# Designing a minibinder against a STAS/SEC14 domain protein

The target is a STAS/SEC14 domain-containing protein from Bacillaceae, and the sequence here may be one domain of it.

Target sequence: MIKFKTNNIENVIEIEVEGAIMEQDIKDFEHYFEEKKAEQGKINLLMVLNGVRYSTKGLIEDFKFDKNHWDDFNKIAVVSDKKWIEFGTKVMEIFPKVEVEHFNKDEREKALAWLQ

Starting binder, 66 residues: QDALEEFEEENPDDEFVIDGDELDEEQIRLYKKLFNAYMEYFIENGEDDSSFAYFYRFFRYILKNQ

Here is the predicted structure of the unmutated complex.
Amino acid sequence: MIKFKTNNIENVIEIEVEGAIMEQDIKDFEHYFEEKKAEQGKINLLMVLNGVRYSTKGLIEDFKFDKNHWDDFNKIAVVSDKKWIEFGTKVMEIFPKVEVEHFNKDEREKALAWLQ
Amino acid sequence: QDALEEFEEENPDDEFVIDGDELDEEQIRLYKKLFNAYMEYFIENGEDDSSFAYFYRFFRYILKNQ
Repeated sequence: MIKFKTNNIENVIEIEVEGAIMEQDIKDFEHYFEEKKAEQGKINLLMVLNGVRYSTKGLIEDFKFDKNHWDDFNKIAVVSDKKWIEFGTKVMEIFPKVEVEHFNKDEREKALAWLQ
Repeated sequence: QDALEEFEEENPDDEFVIDGDELDEEQIRLYKKLFNAYMEYFIENGEDDSSFAYFYRFFRYILKNQ
């Protein structure tokens, strides 16, 4: 499930991702993302992860979204108690347009400051 | 029909864990199957897709750390 969070920061999309992610969750996120992109251009993303697993259809739909929209992102902050930092650093080496950074669950405000 | 669509039809009920510290043997097997399907998809649809480089490093990271 993807929960869209309200915040007052322009060009920052904040979501909480929890549990099973289905194809419809990705389609709902794409619709929301496209509305924000039309208003604000490049998007910064704050993702809070809470035990995330994808259905097969959800993962493939996420792949299609990422392929079509990678150039629409500026910064992506991943908030999780897991160690994503090696992944984020290596992604940045290939895709210099998009910066990806990992933050712990108690560092949400630090993540928001980094996205601004 | 491309290789990812075939993978989806063959594996409609599988789930993929992405925010865990360690994957069990079943999850590793599923990610290897997905990686193979993704490689076939890339070969069929060409090179220089920036999303290919992203997913290739993602799969290498997942499989290397297990």

The target's site combines a strand (Arg53 to Ser55), a helical face bearing Leu59, Ile60 and Phe63, and a second surface running from Trp84 to Phe95. The binder meets it with three helices, a short strand and their loops. All structures and outcomes here are computed rather than measured, with binding inferred from the modelled interfaces.

Each design is made from, and compared with, the best so far, called the working design. Substitutions always refer to the binder.

## The binder's strand and the helices around it

Q: Binder Pro12, in the loop before the strand, has no stable contact with the target. What does p.Pro12Glu do?

A: It is predicted to improve binding greatly, and Glu12 enters the working design. The glutamate makes no stable contact either, and some contacts elsewhere disappear, so the contacts do not explain the gain. Removing proline's backbone constraint may help the loop position the strand.

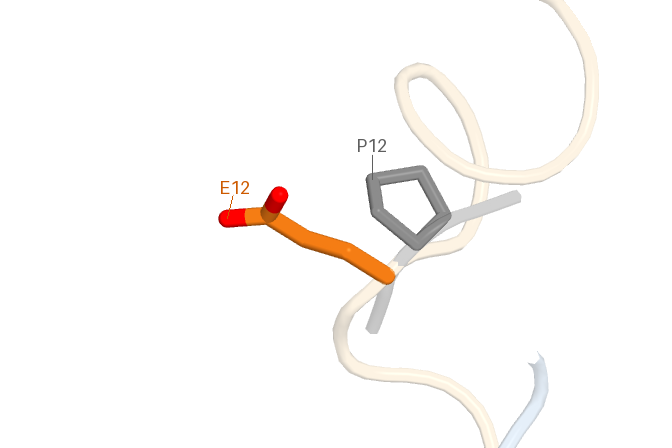
The p.Pro12Glu substitution, with the old side chain gray and the new one orange; target residues, blue in other close-ups, are too distant to appear. These views use one predicted model apiece and draw its polar contacts as dashes; a bond that most other predictions lack is treated as absent in the text.

Q: Binder Phe16, in the strand, pairs its backbone with target Tyr54 and rests against target Thr56 and Leu59. Binder Tyr38 (helix 2) touches target Ile60 and Phe63, and binder Phe55 (helix 3) also meets Phe63. How does a design with p.Phe16Val, p.Tyr38Arg and p.Phe55Tyr fare?

A: The combination is predicted to impair binding severely, and the binder cannot be placed reliably. Shrinking one aromatic residue and making the others more polar probably suits this hydrophobic face poorly, though no single substitution can be blamed.

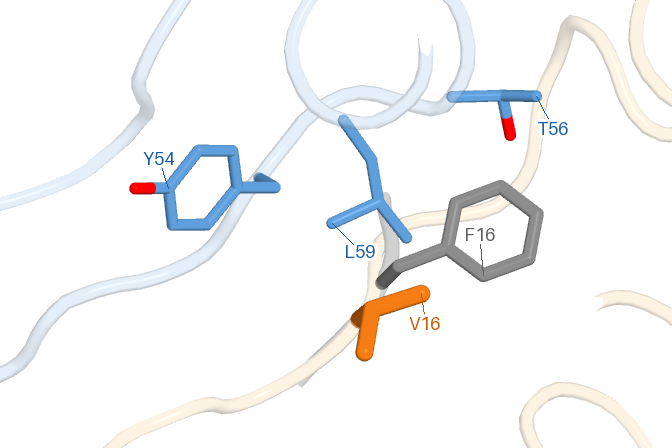
The p.Phe16Val substitution beside target Tyr54, Thr56 and Leu59.

Q: Just past the strand, binder Ile18 forms a backbone hydrogen bond with target Val52 and lies against target Tyr54 and Trp84. What follows from p.Ile18Val?

A: Predicted binding is essentially unchanged, so Ile18 stays. Valine keeps these contacts and also nestles against target Val52, suggesting that a smaller beta-branched side chain can do the same job.

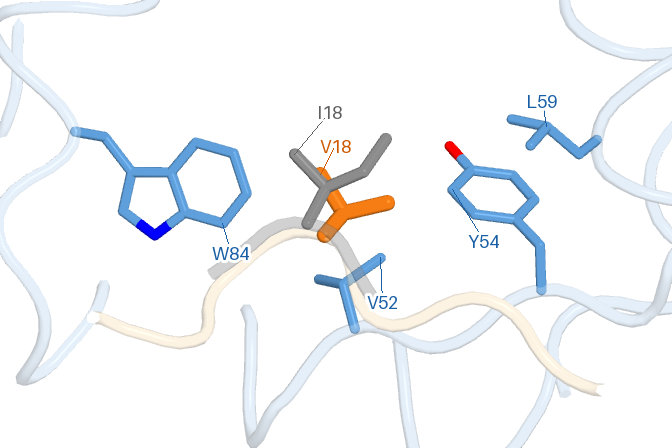
The p.Ile18Val substitution among target Val52, Tyr54, Leu59 and Trp84.

Q: Binder Phe16 covers target Thr56 and Leu59, its strand neighbour Val17 touches target Arg53, and binder Tyr61 (helix 3) meets target Glu86, Phe87 and Lys90. What about p.Phe16Leu, p.Val17Pro and p.Tyr61Glu?

A: Together they are predicted to impair binding greatly. Leu16 keeps its backbone pairing but loses target Thr56, Pro17 only grazes target Val52 and Arg53, and Glu61 retains just target Phe87. Thinner packing may be responsible, and proline generally fits strands badly.

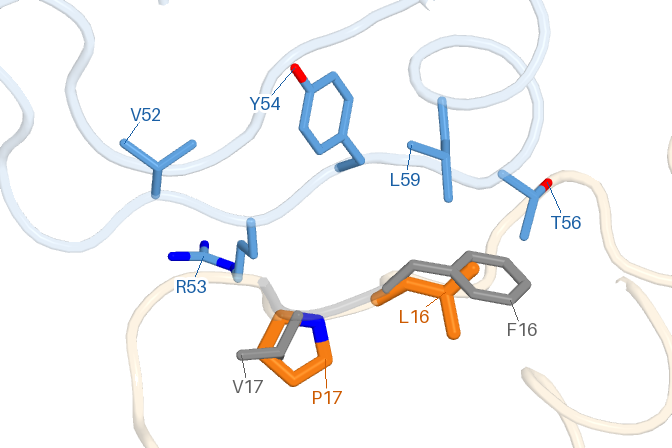
The p.Phe16Leu and p.Val17Pro substitutions along target Val52, Arg53, Tyr54, Thr56 and Leu59.

Q: Binder Glu8 (helix 1) touches target Lys57 and Ile60. In helix 3, binder Tyr54 hydrogen-bonds to target Asp66 and touches target Phe95, while binder Phe58 meets target Phe63. What comes of p.Glu8Asp, p.Tyr54Phe and p.Phe58Leu?

A: Predicted binding is greatly impaired, and no dependable complex emerges. Each substitution looks conservative, but the combined loss of reach, a hydroxyl and an aromatic ring may be too much.

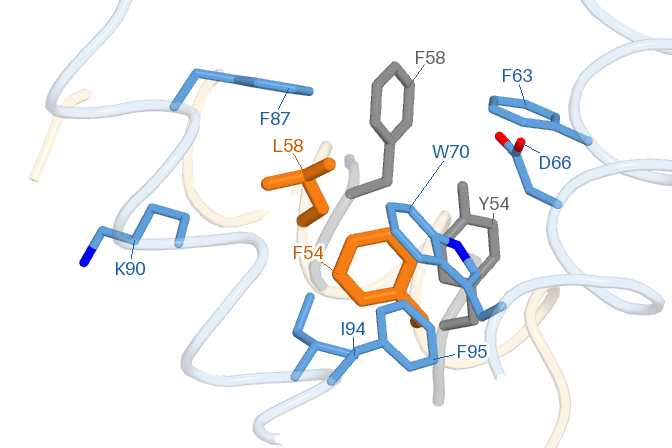
The p.Tyr54Phe and p.Phe58Leu substitutions near target Phe63, Asp66 and Phe95.

Q: Binder Asp19, in the loop after the strand, forms a salt bridge with target Lys82. What is the effect of p.Asp19Trp?

A: Binding is predicted to stay about the same, and Asp19 is kept. The tryptophan spreads over target Leu49, Gly51, Val52, Ser80, Lys82, Trp84 and Phe87, and its backbone bonds to Val52. Losing the salt bridge and binder Ile18's contact with target Trp84 may offset that extra surface.

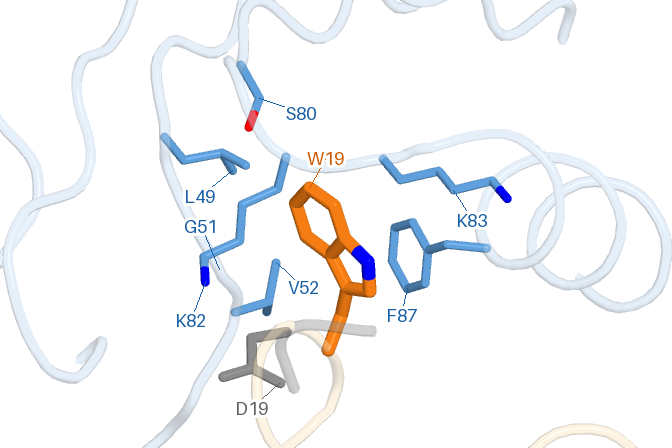
The p.Asp19Trp substitution with target Leu49, Val52, Lys82 and Phe87.

Q: Binder Glu15, in the strand, makes a salt bridge to target Arg53. How does p.Glu15Asp compare?

A: This substitution is predicted to impair binding sharply, leaving the binder's placement uncertain. Aspartate keeps the charge but is one methylene shorter and less suited to strands, so reach or backbone preference may be the cause.

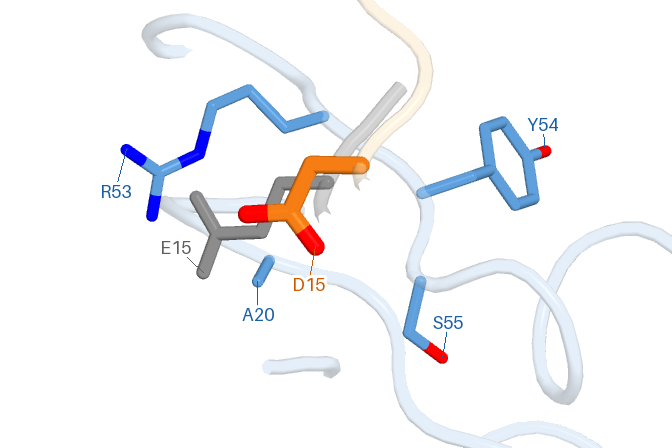
The p.Glu15Asp substitution near target Ala20, Arg53, Tyr54 and Ser55.

Q: Binder Phe7, in helix 1, leans on target Thr56. What happens with p.Phe7Leu?

A: Leucine is predicted to impair binding greatly. With no trustworthy arrangement to inspect, one can only infer that the ring covers target Thr56 better or supports the binder's own fold.

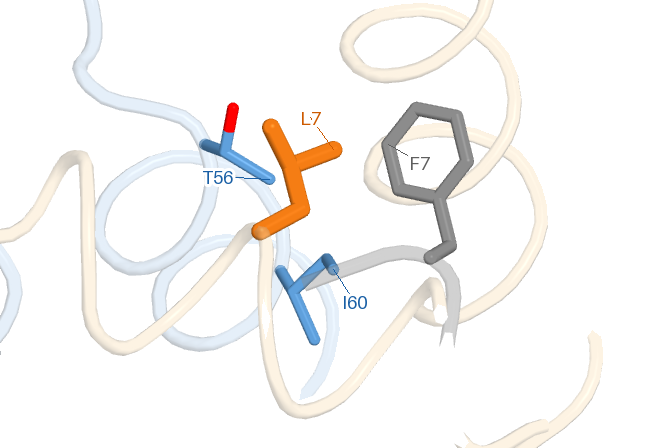
The p.Phe7Leu substitution beside target Thr56 and Ile60.

## The target's Phe63 face and neighbouring strand

Q: Binder Ser50, in a loop, has no lasting target contact. In helix 3, binder Ser51 touches target Lys67 and binder Phe55 touches target Phe63. What do p.Ser50Pro, p.Ser51Ala and p.Phe55His do?

A: They are predicted to improve binding, and all three join Glu12 in the working design. Pro50 brushes target Lys67, Ala51 meets target Asp66, and His55 hydrogen-bonds to Asp66 while still touching target Phe63. Binder Tyr54 gives up its own bond to Asp66, and binder Glu47 its salt bridge to Lys67. Histidine may suit this boundary between aromatic and acidic surface, while proline and alanine may steady the start of the helix, but their contributions cannot be separated.

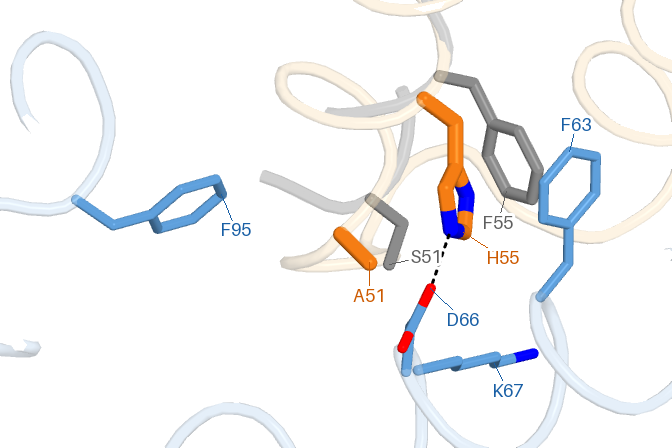
The p.Ser51Ala and p.Phe55His substitutions with target Phe63, Asp66, Lys67 and Phe95.

Q: Binder Glu15 pairs with target Arg53. In helix 2, binder Tyr31 skims target Leu59, and binder Leu34 sits against target Leu59 and Ile60. How do p.Glu15Tyr, p.Tyr31Leu and p.Leu34Phe fare?

A: The set is predicted to impair binding severely. Tyr15 trades the salt bridge for contact with target Ala20, Met22 and Ser55, Leu31 has no stable partner, and Phe34 loses target Ile60. The missing charge pair is one plausible contributor.

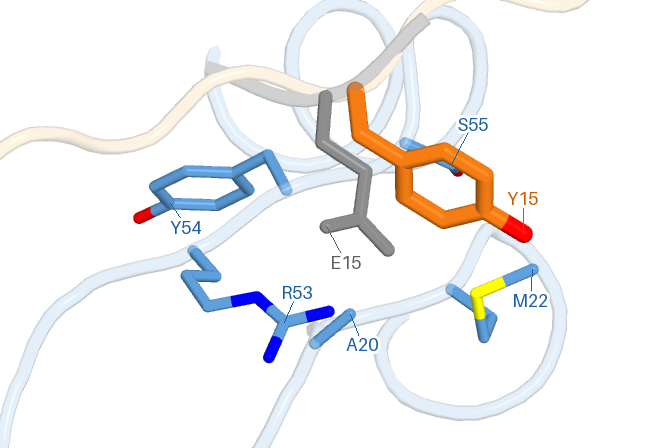
The p.Glu15Tyr substitution among target Ala20, Met22, Arg53 and Ser55.

Q: Binder Phe16 lies over target Thr56 and Leu59. What does p.Phe16Leu do alone?

A: It is predicted to impair binding. The backbone bond to target Tyr54 survives, but the side-chain packing goes, and binder Phe58 and Phe59 lose target Phe63. Strand pairing apparently benefits from the larger ring alongside it.

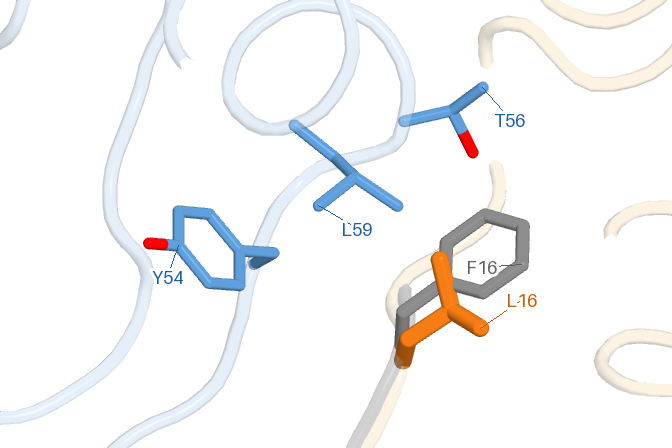
The p.Phe16Leu substitution beside target Tyr54, Thr56 and Leu59.

Q: Binder Ile18 touches target Val52, Tyr54 and Trp84, binder Tyr38 meets target Phe63, and binder Arg60 (helix 3) has no stable target contact. What results from p.Ile18Val, p.Tyr38Phe and p.Arg60Lys?

A: Predicted binding is impaired. Val18 loses target Trp84, Phe38 keeps target Phe63, and Lys60 remains unengaged. Valine alone was tolerated earlier, which points tentatively to the other substitutions, although the working design has since changed.

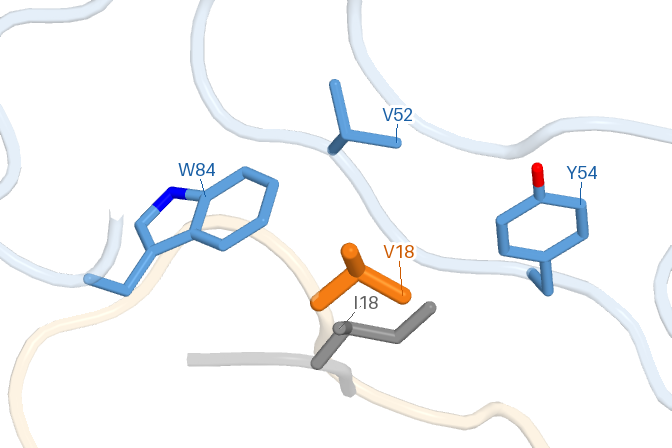
The p.Ile18Val substitution with target Val52, Tyr54 and Trp84.

Q: Binder Tyr54 now rests on target Val91 and Phe95. How does p.Tyr54Ile perform?

A: Isoleucine is predicted to impair binding. It keeps those partners and adds target Trp70 and Phe87, but binder Phe58 and Phe59 leave target Phe63. The local gain may come at the cost of shifting helix 3.

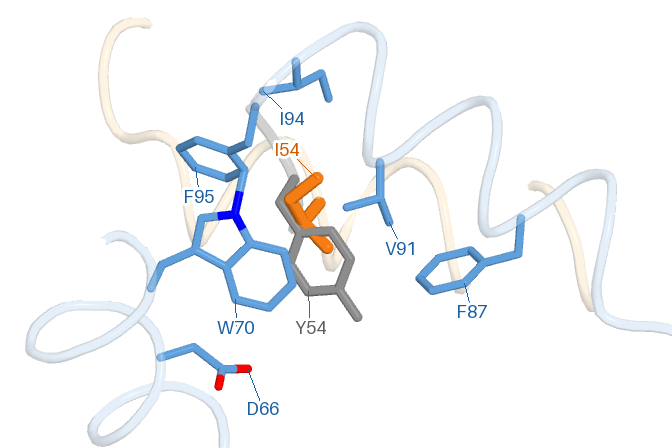
The p.Tyr54Ile substitution among target Trp70, Phe87, Val91 and Phe95.

Q: Binder Ile18 contacts target Val52, Tyr54 and Trp84. Binder Tyr38 and His55 touch target Phe63, with His55 also bonding to target Asp66. What about p.Ile18Leu, p.Tyr38Phe and p.His55Tyr?

A: These are predicted to impair binding. Leu18 retains only target Val52, while Phe38 and Tyr55 still meet target Phe63, and Tyr55 bonds to target Asp66. Binder Tyr41 and Phe42 replace binder Phe58 and Phe59 against Phe63. Leucine's different branching or this rearrangement could account for the loss.

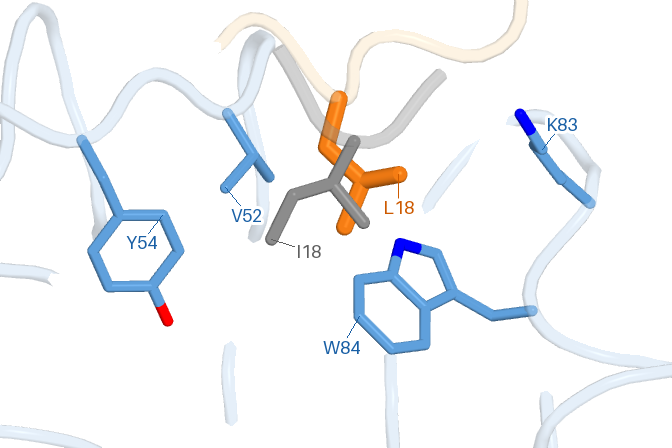
The p.Ile18Leu substitution near target Val52, Tyr54, Lys83 and Trp84.

Q: Binder Tyr38 sits against target Phe63. What does p.Tyr38Phe do by itself?

A: Removing the hydroxyl is predicted to impair binding greatly. The ring still meets Phe63, but binder Glu8, Ile18 and Phe58 lose target Ile60, Trp84 and Phe63, respectively. The hydroxyl may help organize the binder, though its own contacts offer no explanation. The milder losses when this substitution came with others suggest that effects do not simply add.

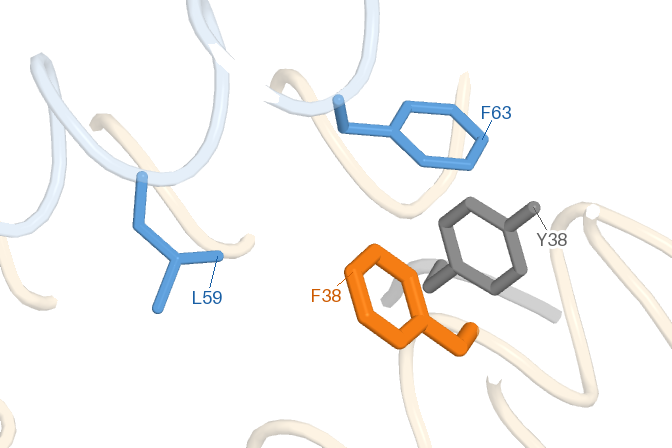
The p.Tyr38Phe substitution beside target Leu59 and Phe63.

## The binder's loops and third helix

Q: Binder Glu22, in a loop, has no stable target contact. Binder His55 engages target Phe63 and Asp66, and binder Tyr61 touches target Glu86 and Phe87. What follows from p.Glu22Lys, p.His55Arg and p.Tyr61Glu?

A: The trio is predicted to impair binding. Lys22 grazes target Trp84, Arg55 forms salt bridges with target Asp62 and Asp66, and Glu61 lies against target Phe87, Gly88 and Val91. Placing a charge on that nonpolar patch, along with packing lost elsewhere, may outweigh the new bridges.

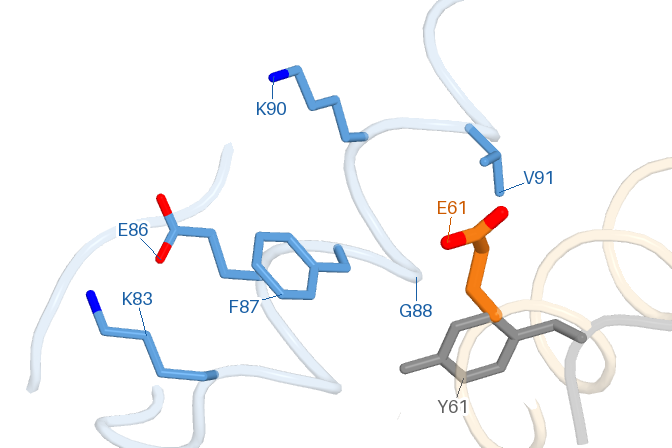
The p.Tyr61Glu substitution among target Glu86, Phe87, Gly88 and Val91.

Q: Binder Glu22 lacks a regular partner on the target. What does p.Glu22Arg change?

A: The charge reversal is predicted to impair binding. Arg22 finds no partner either, and binder Phe58 and Phe59 lose target Phe63. No direct contact explains this, though a positive charge may be unwelcome near target Lys83.

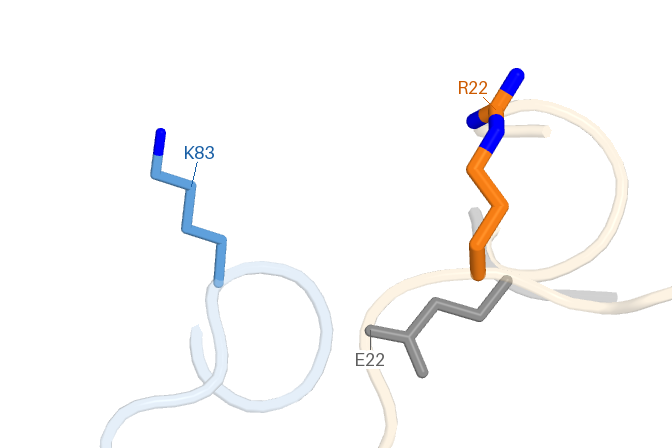
The p.Glu22Arg substitution near target Lys83.

Q: Binder Pro50 lightly touches target Lys67. In helix 3, binder Arg57 lies along target Lys90 and Ile94, and binder Phe59 meets target Phe63. How do p.Pro50Val, p.Arg57Phe and p.Phe59His fare?

A: They are predicted to impair binding severely. Val50 reaches target Trp70, but Phe57 has no stable contact and His59 only skims target Leu59. A looser fit of helix 3 is a likely cause.

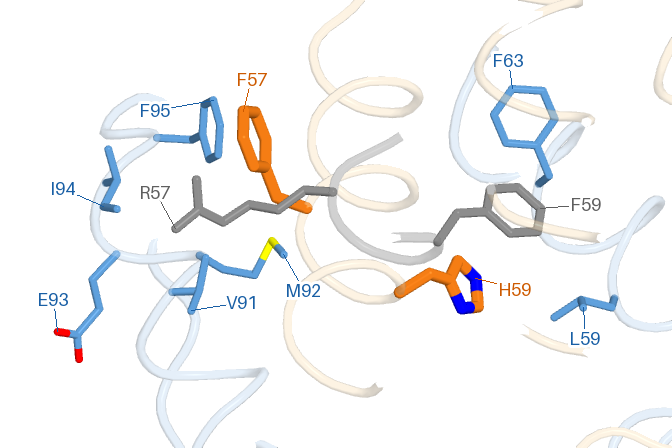
The p.Arg57Phe and p.Phe59His substitutions with target Leu59, Phe63, Ile94 and Phe95.

## The whole interface

The best design carries p.Pro12Glu, p.Ser50Pro, p.Ser51Ala and p.Phe55His. Together they are predicted to improve binding greatly over the start, and the interface is modelled with confidence.

Final binder: QDALEEFEEENEDDEFVIDGDELDEEQIRLYKKLFNAYMEYFIENGEDDPAFAYHYRFFRYILKNQ

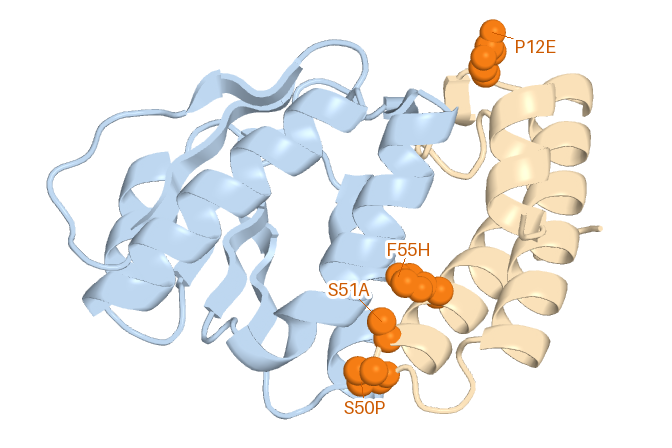
The final complex, with the target pale blue, the binder pale orange and the substituted side chains as orange spheres.

Along the target's strand, the predictions favor backbone pairing backed by well-fitted binder side chains: glutamate at 15 for target Arg53, phenylalanine at 16 for target Thr56 and Leu59, and a beta-branched hydrophobic residue at 18. Nearby, they prefer phenylalanine to leucine at binder position 7, and glutamate to proline at 12.

Around target Phe63, they favor an aromatic cluster of binder Tyr38, His55, Phe58 and Phe59, with the histidine also bonding to target Asp66 and accompanied by binder Pro50 and Ala51. Binder Tyr54, Arg57 and Tyr61 cover the target's surface from Glu86 to Phe95 with rings and a long side chain.

The predictions discourage trimming binder Phe7, Glu15, Phe16, Tyr38 or Tyr54, and placing a positive charge at binder position 22. Above all, they warn against pulling binder Phe58 away from target Phe63, a loss shared by many designs with weaker predicted binding, even those that gain contacts elsewhere.